Binder mutations against peptidyl-tRNA hydrolase

The target was peptidyl-tRNA hydrolase: MGKIVEYILVNKELNMGVGKIAGQVAHVQTVIDNKIFELDDKIYFLSEEILDEDIMDTRFAKEKELINNYYDWFHTGPQTKIILRAKEKDLLKAIDMGAIYIIDKGLTEIPPGSLTAVGFFPQPKDNLVDFTKKFQLL

The starting minibinder was: PRGRFNFSKDQFDKTVAFIKSQGVPEVVMPEYKQEGDSYIVEFNPSNIGKLSDEDFDALYDIMYGIYKFAKRNFGNNFSQRKVED

All structures and binding outcomes here were computed, and none was measured.

1. The first mutant combined Y67V in the binder's second helix with K82R in its fourth strand. The starting design could not be placed reliably on the target, so the old residues' contacts were unknown. The mutant was expected to bind more weakly than the parent sequence. Its own placement was also uncertain, leaving no contacts to explain the result.

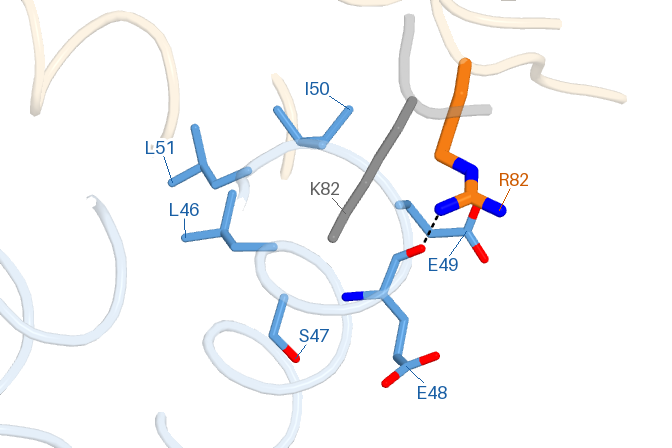
K82R near target Glu49, Ile50 and Leu51, with the old side chain gray, the new one orange and target residues blue. These views use one predicted model apiece and draw its polar contacts as dashes; the description keeps to bonds found in a majority of the models.

2. Q80V replaced a glutamine in the fourth strand whose contacts were likewise unknown. Predicted affinity was far higher than for the parent sequence. The binder now took a well-defined position, with Val80 against target Phe45 and Glu49. Valine favors strands and offers a compact nonpolar surface, which probably suited the phenylalanine ring. This mutant became the parent sequence.

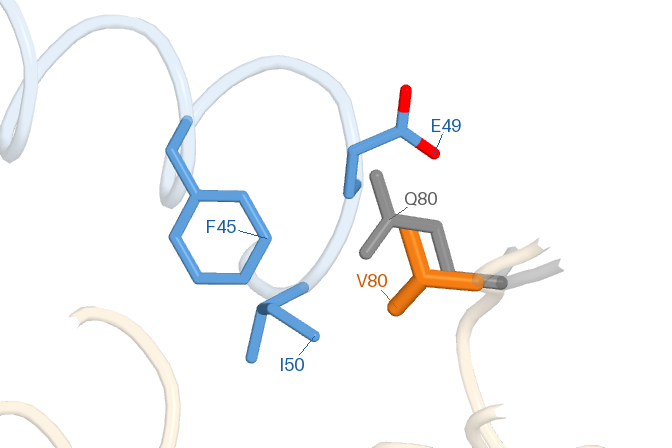
Q80V beside target Phe45, Glu49 and Ile50.

3. D61A and Y64L altered the second helix. Asp61 had formed a salt bridge with target Lys42, while Tyr64 had lain against target Glu38, Asp41, Lys42 and Phe45 and hydrogen-bonded to Asp41. The pair seemed to hurt predicted binding badly. No reliable complex emerged, and losing the charge, the phenol ring or both could have been responsible.

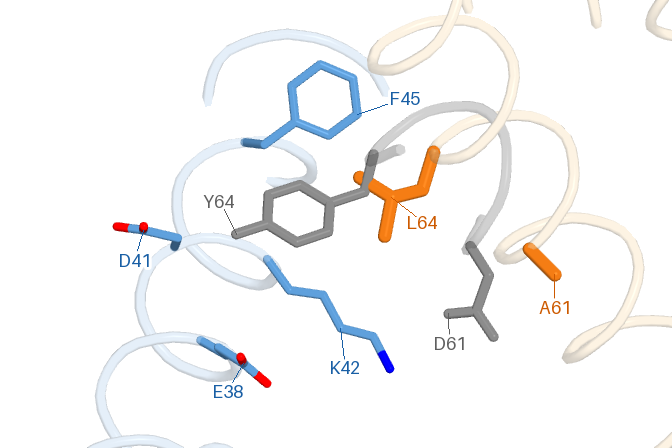
D61A and Y64L with target Glu38, Asp41, Lys42 and Phe45.

4. Y60F removed the hydroxyl from a helix tyrosine that touched target Leu46, Leu51, Arg59 and Phe60, and D61L replaced the acid paired with target Lys42. Modelled binding deteriorated sharply relative to the parent sequence, and the binder had no settled position. Leucine cannot form a salt bridge, a plausible cause, although the two mutations were not separated.

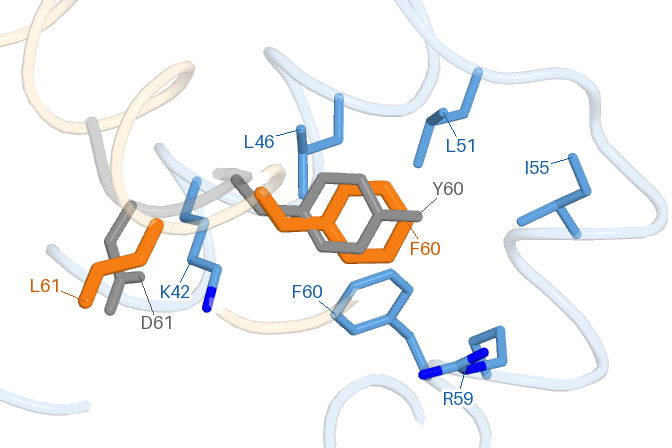
Y60F and D61L among target Lys42, Leu46, Leu51, Arg59 and Phe60.

5. V80H and K82R both lay in the fourth strand. Val80 had touched target Phe45 and Glu49. Lys82 had made a backbone-to-backbone hydrogen bond with target Glu49, rested on Ile50 and paired with Asp52. The predicted advantage went to the parent sequence. His80 kept valine's partners and added a hydrogen bond to target Glu49, while Arg82 traded the salt bridge for a hydrogen bond to the target's Leu51 backbone. Binder Tyr60 also lost contact with target Arg59. The new bonds apparently did not repay these losses.

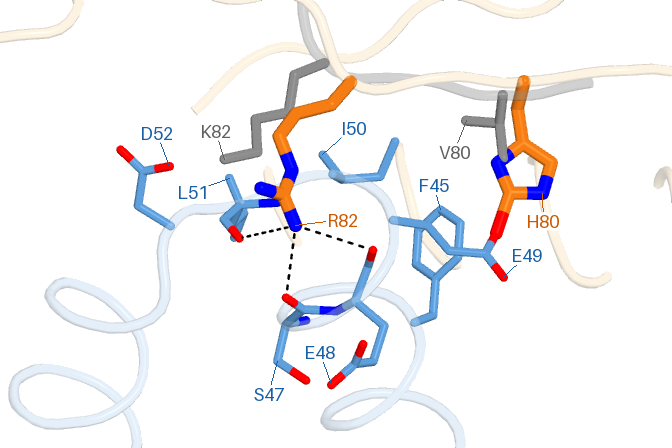
V80H and K82R alongside target Phe45, Glu49, Ile50, Leu51 and Asp52.

6. Y64N changed only the tyrosine that spanned target Glu38, Asp41, Lys42 and Phe45. This mutant was expected to bind much more weakly than the parent sequence, and it could not be placed with confidence. Asparagine can form hydrogen bonds, but it probably lacked the reach and broad aromatic face needed to cover this stretch of target helix.

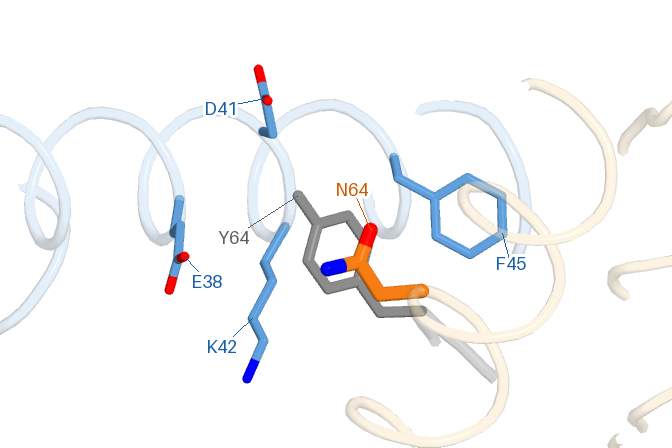
Y64N facing target Glu38, Asp41, Lys42 and Phe45.

7. D53Y and D61L replaced helix aspartates that had formed salt bridges with target Arg59 and Lys42, respectively. Computed affinity was far lower than for the parent sequence, with no dependable binding arrangement. Removing acids opposite basic residues may have weakened the electrostatic match, though either mutation could have caused most of the loss.

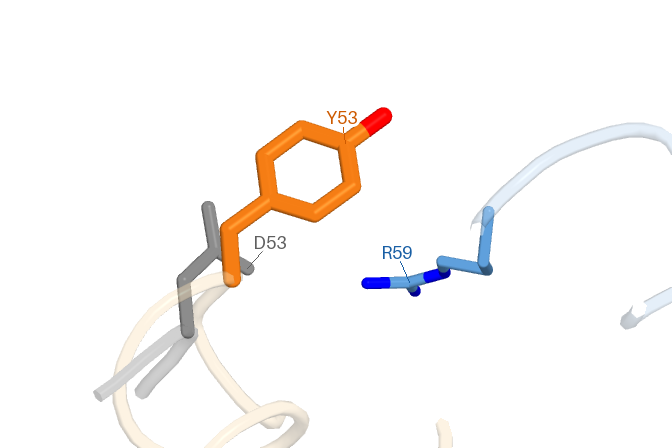
D53Y with target Arg59.

8. Y60F was paired with K68H. Tyr60 had contacted target Leu46, Leu51, Arg59 and Phe60, and Lys68, farther along the binder helix, had formed a salt bridge with target Glu38. The changes appeared to do great harm to predicted binding, leaving the interface unresolved. Histidine is shorter than lysine and mostly neutral, so it was probably a poor partner for the glutamate, but a cost from Y60F could not be excluded.

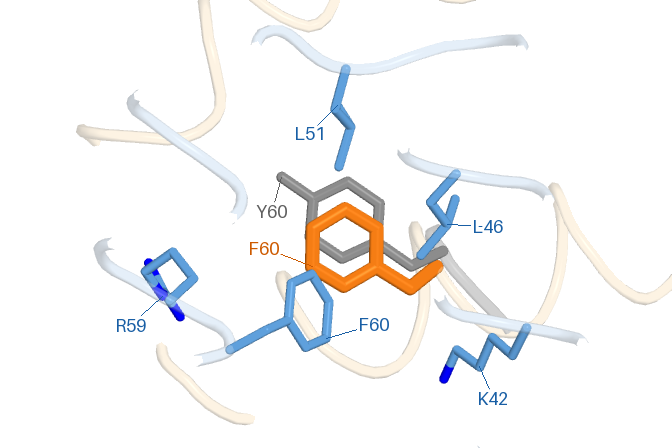
Y60F near target Leu46, Leu51, Arg59 and Phe60.

9. Y64D and Y67F changed helix tyrosines that both touched target Phe45, with Tyr64 also covering target Glu38, Asp41 and Lys42. Computed binding fell steeply from that of the parent sequence, and no trustworthy complex was found. Asp64 would have put a negative charge near the target's acids while removing the ring. That seemed a likelier cause than the conservative Y67F, which was not tested alone.

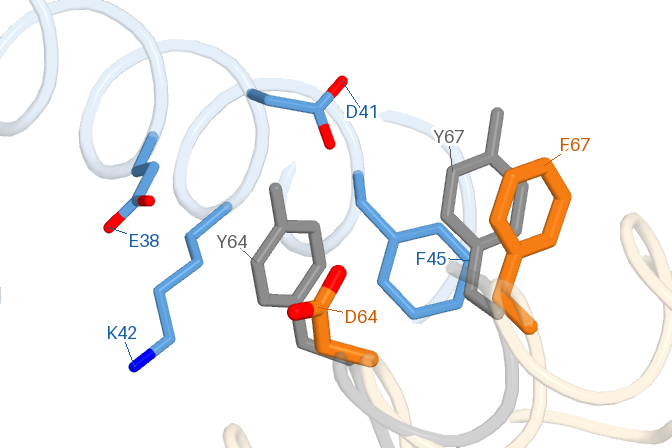
Y64D and Y67F opposite target Glu38, Asp41, Lys42 and Phe45.

10. F5Q replaced a phenylalanine in the first strand that only grazed target Phe45. The prediction favored the parent sequence by a wide margin, and the mutant had no clear placement. So slight a contact did not explain the loss. Phe5 may instead have supported the binder's own fold.

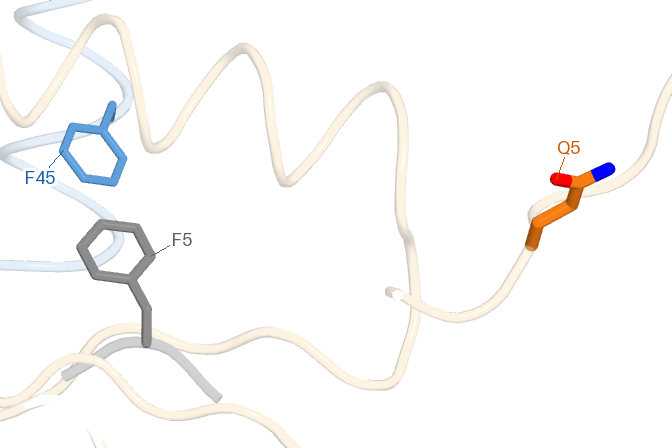
F5Q near target Phe45, with the mutant overlaid on the parent's pose.

11. Y60A was combined with K82R. Tyr60 had leaned on target Leu46, Leu51, Arg59 and Phe60, and Lys82 had engaged target Glu49, Ile50 and Asp52. The mutant was expected to bind more strongly than the parent sequence. Ala60 only brushed target Lys42, Leu46 and Phe60. Arg82 kept lysine's contacts, this time including the salt bridge, and hydrogen-bonded to the target's Leu51 backbone. Binder Phe5 settled onto target Phe45, and binder Ile48 gained packing with target Ile55 and a backbone hydrogen bond to Arg59. A smaller residue at position 60 may have let the binder sit closer, though the credit could not be divided. Both mutations were carried forward.

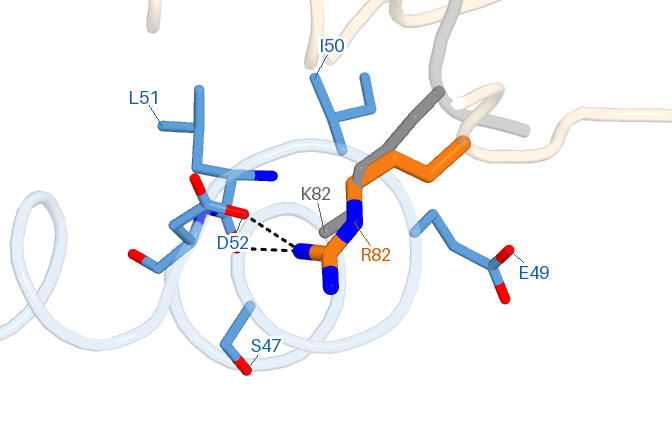
K82R next to target Glu49, Ile50, Leu51 and Asp52.

12. P45L and G49R altered a binder loop where Pro45 had made no consistent target contact and Gly49 had only skimmed target Arg59. Predicted affinity was higher than for the parent sequence. Leu45 rested against target Leu51, while Arg49 formed salt bridges with target Asp52 and Asp54 and lay along Ile55. These gains presumably outweighed the contacts lost between binder Met63 and target Leu51, binder Val80 and target Glu49, and binder Arg82 and the target's Leu51 backbone. Both mutations joined the parent sequence.

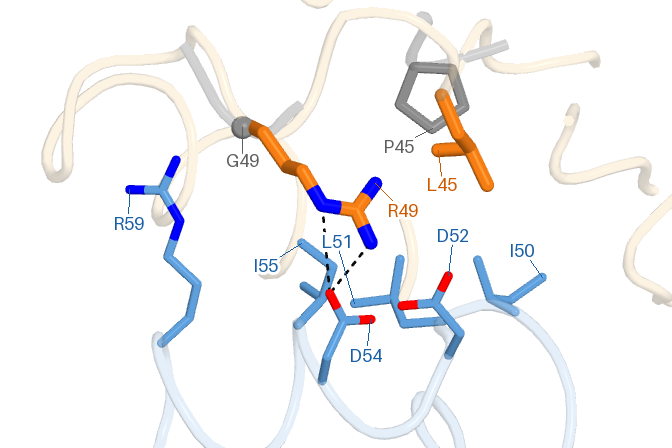
P45L and G49R with target Leu51, Asp52, Asp54, Ile55 and Arg59.

13. M63R replaced a helix methionine nestled against target Leu46 and Ile50. The change seemed to hurt modelled binding severely. Arg63 instead contacted target Glu49 and formed a salt bridge with it. Some packing was gained elsewhere, but binder Ile48 lost its hydrogen bond to target Arg59, binder Arg49 its bridge to target Asp54, and binder Phe56 its contact with target Leu51. A charge probably fitted this nonpolar patch poorly and disturbed its neighbors.

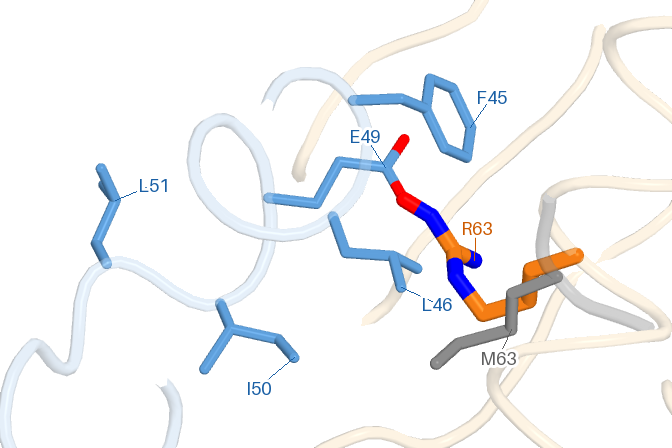
M63R among target Leu46, Glu49, Ile50 and Leu51.

14. Y67S shrank a residue touching target Phe45, and R82K restored lysine where arginine had engaged target Glu49, Ile50 and Asp52. Predicted binding held about steady, and the parent sequence was kept. Ser67 still touched target Phe45, and Lys82 retained all but a hydrogen bond to the target's Ile50 backbone. Binder Phe5 and Val80 gained contact with target Ile50, and Val80 with target Glu49, perhaps compensating for the smaller side chains.

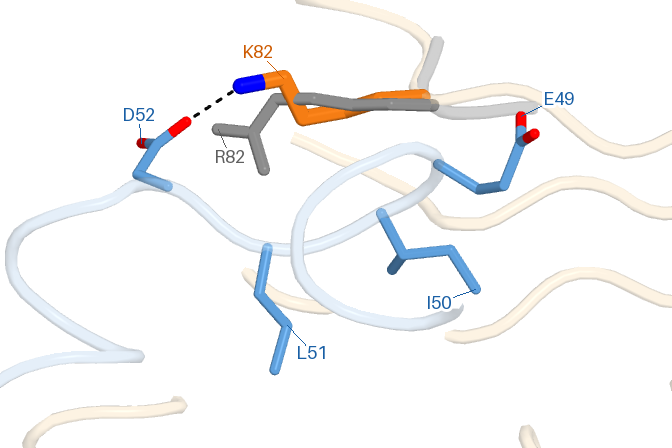
R82K beside target Glu49, Ile50, Leu51 and Asp52.

15. D53W replaced the acid paired with target Arg59, and Y64W enlarged the ring covering target Glu38, Asp41, Lys42 and Phe45. The predicted comparison was roughly a tie, so the parent sequence stayed. Trp53 lay against target Arg59 in place of the salt bridge. Trp64 covered the same residues as tyrosine, with its hydrogen bond going to target Glu38 instead of Asp41. Each tryptophan plausibly made up for the interaction it removed.

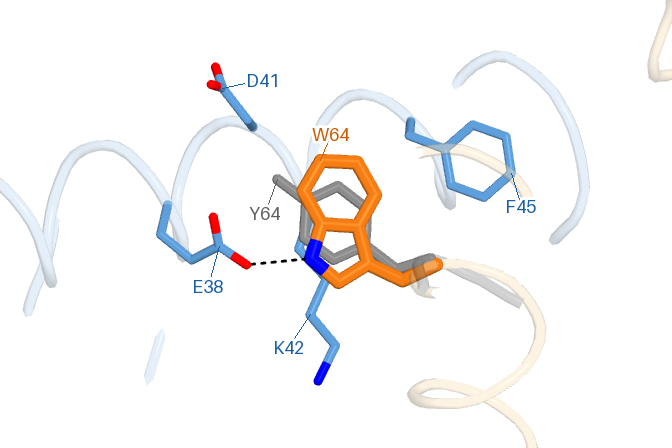
Y64W with target Glu38, Asp41, Lys42 and Phe45.

16. F56Y added a hydroxyl to a helix phenylalanine that contacted target Leu51, Ile55, Arg59 and Phe60, and D61H replaced the partner of target Lys42. The mutant was expected to bind far more weakly than the parent sequence. Tyr56 no longer reached target Leu51, and His61 scarcely met target Lys42. Binder Ile48 and Met63 also lost their packing on target Ile55 and Leu46, respectively. The missing salt bridge and the added polarity in a largely nonpolar patch may both have contributed.

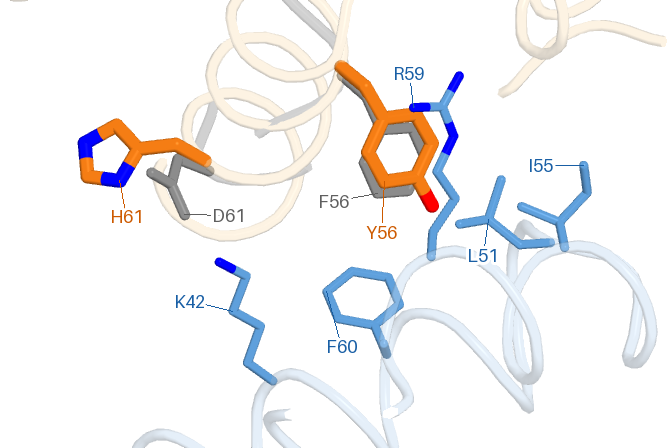
F56Y and D61H near target Lys42, Leu51, Ile55, Arg59 and Phe60.

The best design overall was mutant 12, which carried P45L, G49R, Y60A, Q80V and K82R and was predicted to bind far better than the start: PRGRFNFSKDQFDKTVAFIKSQGVPEVVMPEYKQEGDSYIVEFNLSNIRKLSDEDFDALADIMYGIYKFAKRNFGNNFSVRRVED

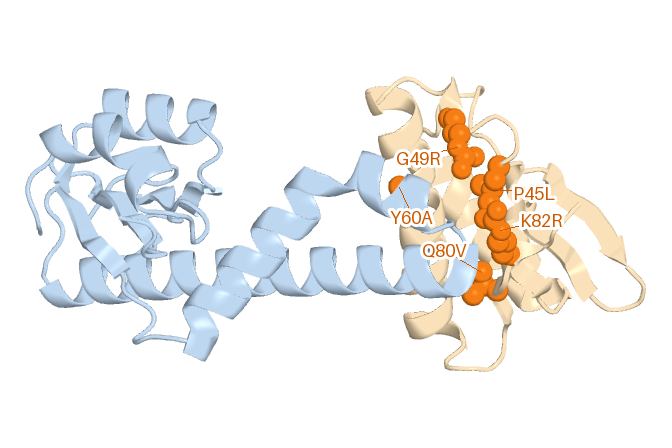
The final complex, with the target pale blue, the binder pale orange and side chains that differ from the start as orange spheres.

Along the binder's second helix, the predictions favored a large, hydrogen-bonding aromatic residue at position 64, either tyrosine or tryptophan. Nonpolar Phe56 and Met63 together covered target Leu46, Ile50, Leu51, Ile55 and Phe60. Binder Asp53, Asp61 and Lys68 matched the charges of target Arg59, Lys42 and Glu38, respectively. Alanine was accommodated at binder position 60, as were tryptophan at 53 and serine at 67, each alongside another mutation.

Outside that helix, the predictions favored valine at 80 against target Phe45, and arginine or lysine at 82, where the backbone bonded to target Glu49 and the side chain paired with Asp52. In the binder loop, Leu45 and Arg49 together extended the interface across target Leu51, Asp52, Asp54 and Ile55, while binder Ile48 and Leu51 made backbone hydrogen bonds to target Arg59.

The predictions disfavored a charged arginine at binder position 63, glutamine at 5 or 80, and nonaromatic residues at 64. Every mutant that lost Asp61 or Lys68, or carried Y60F or F56Y, also fared much worse, although none of those changes was tested alone.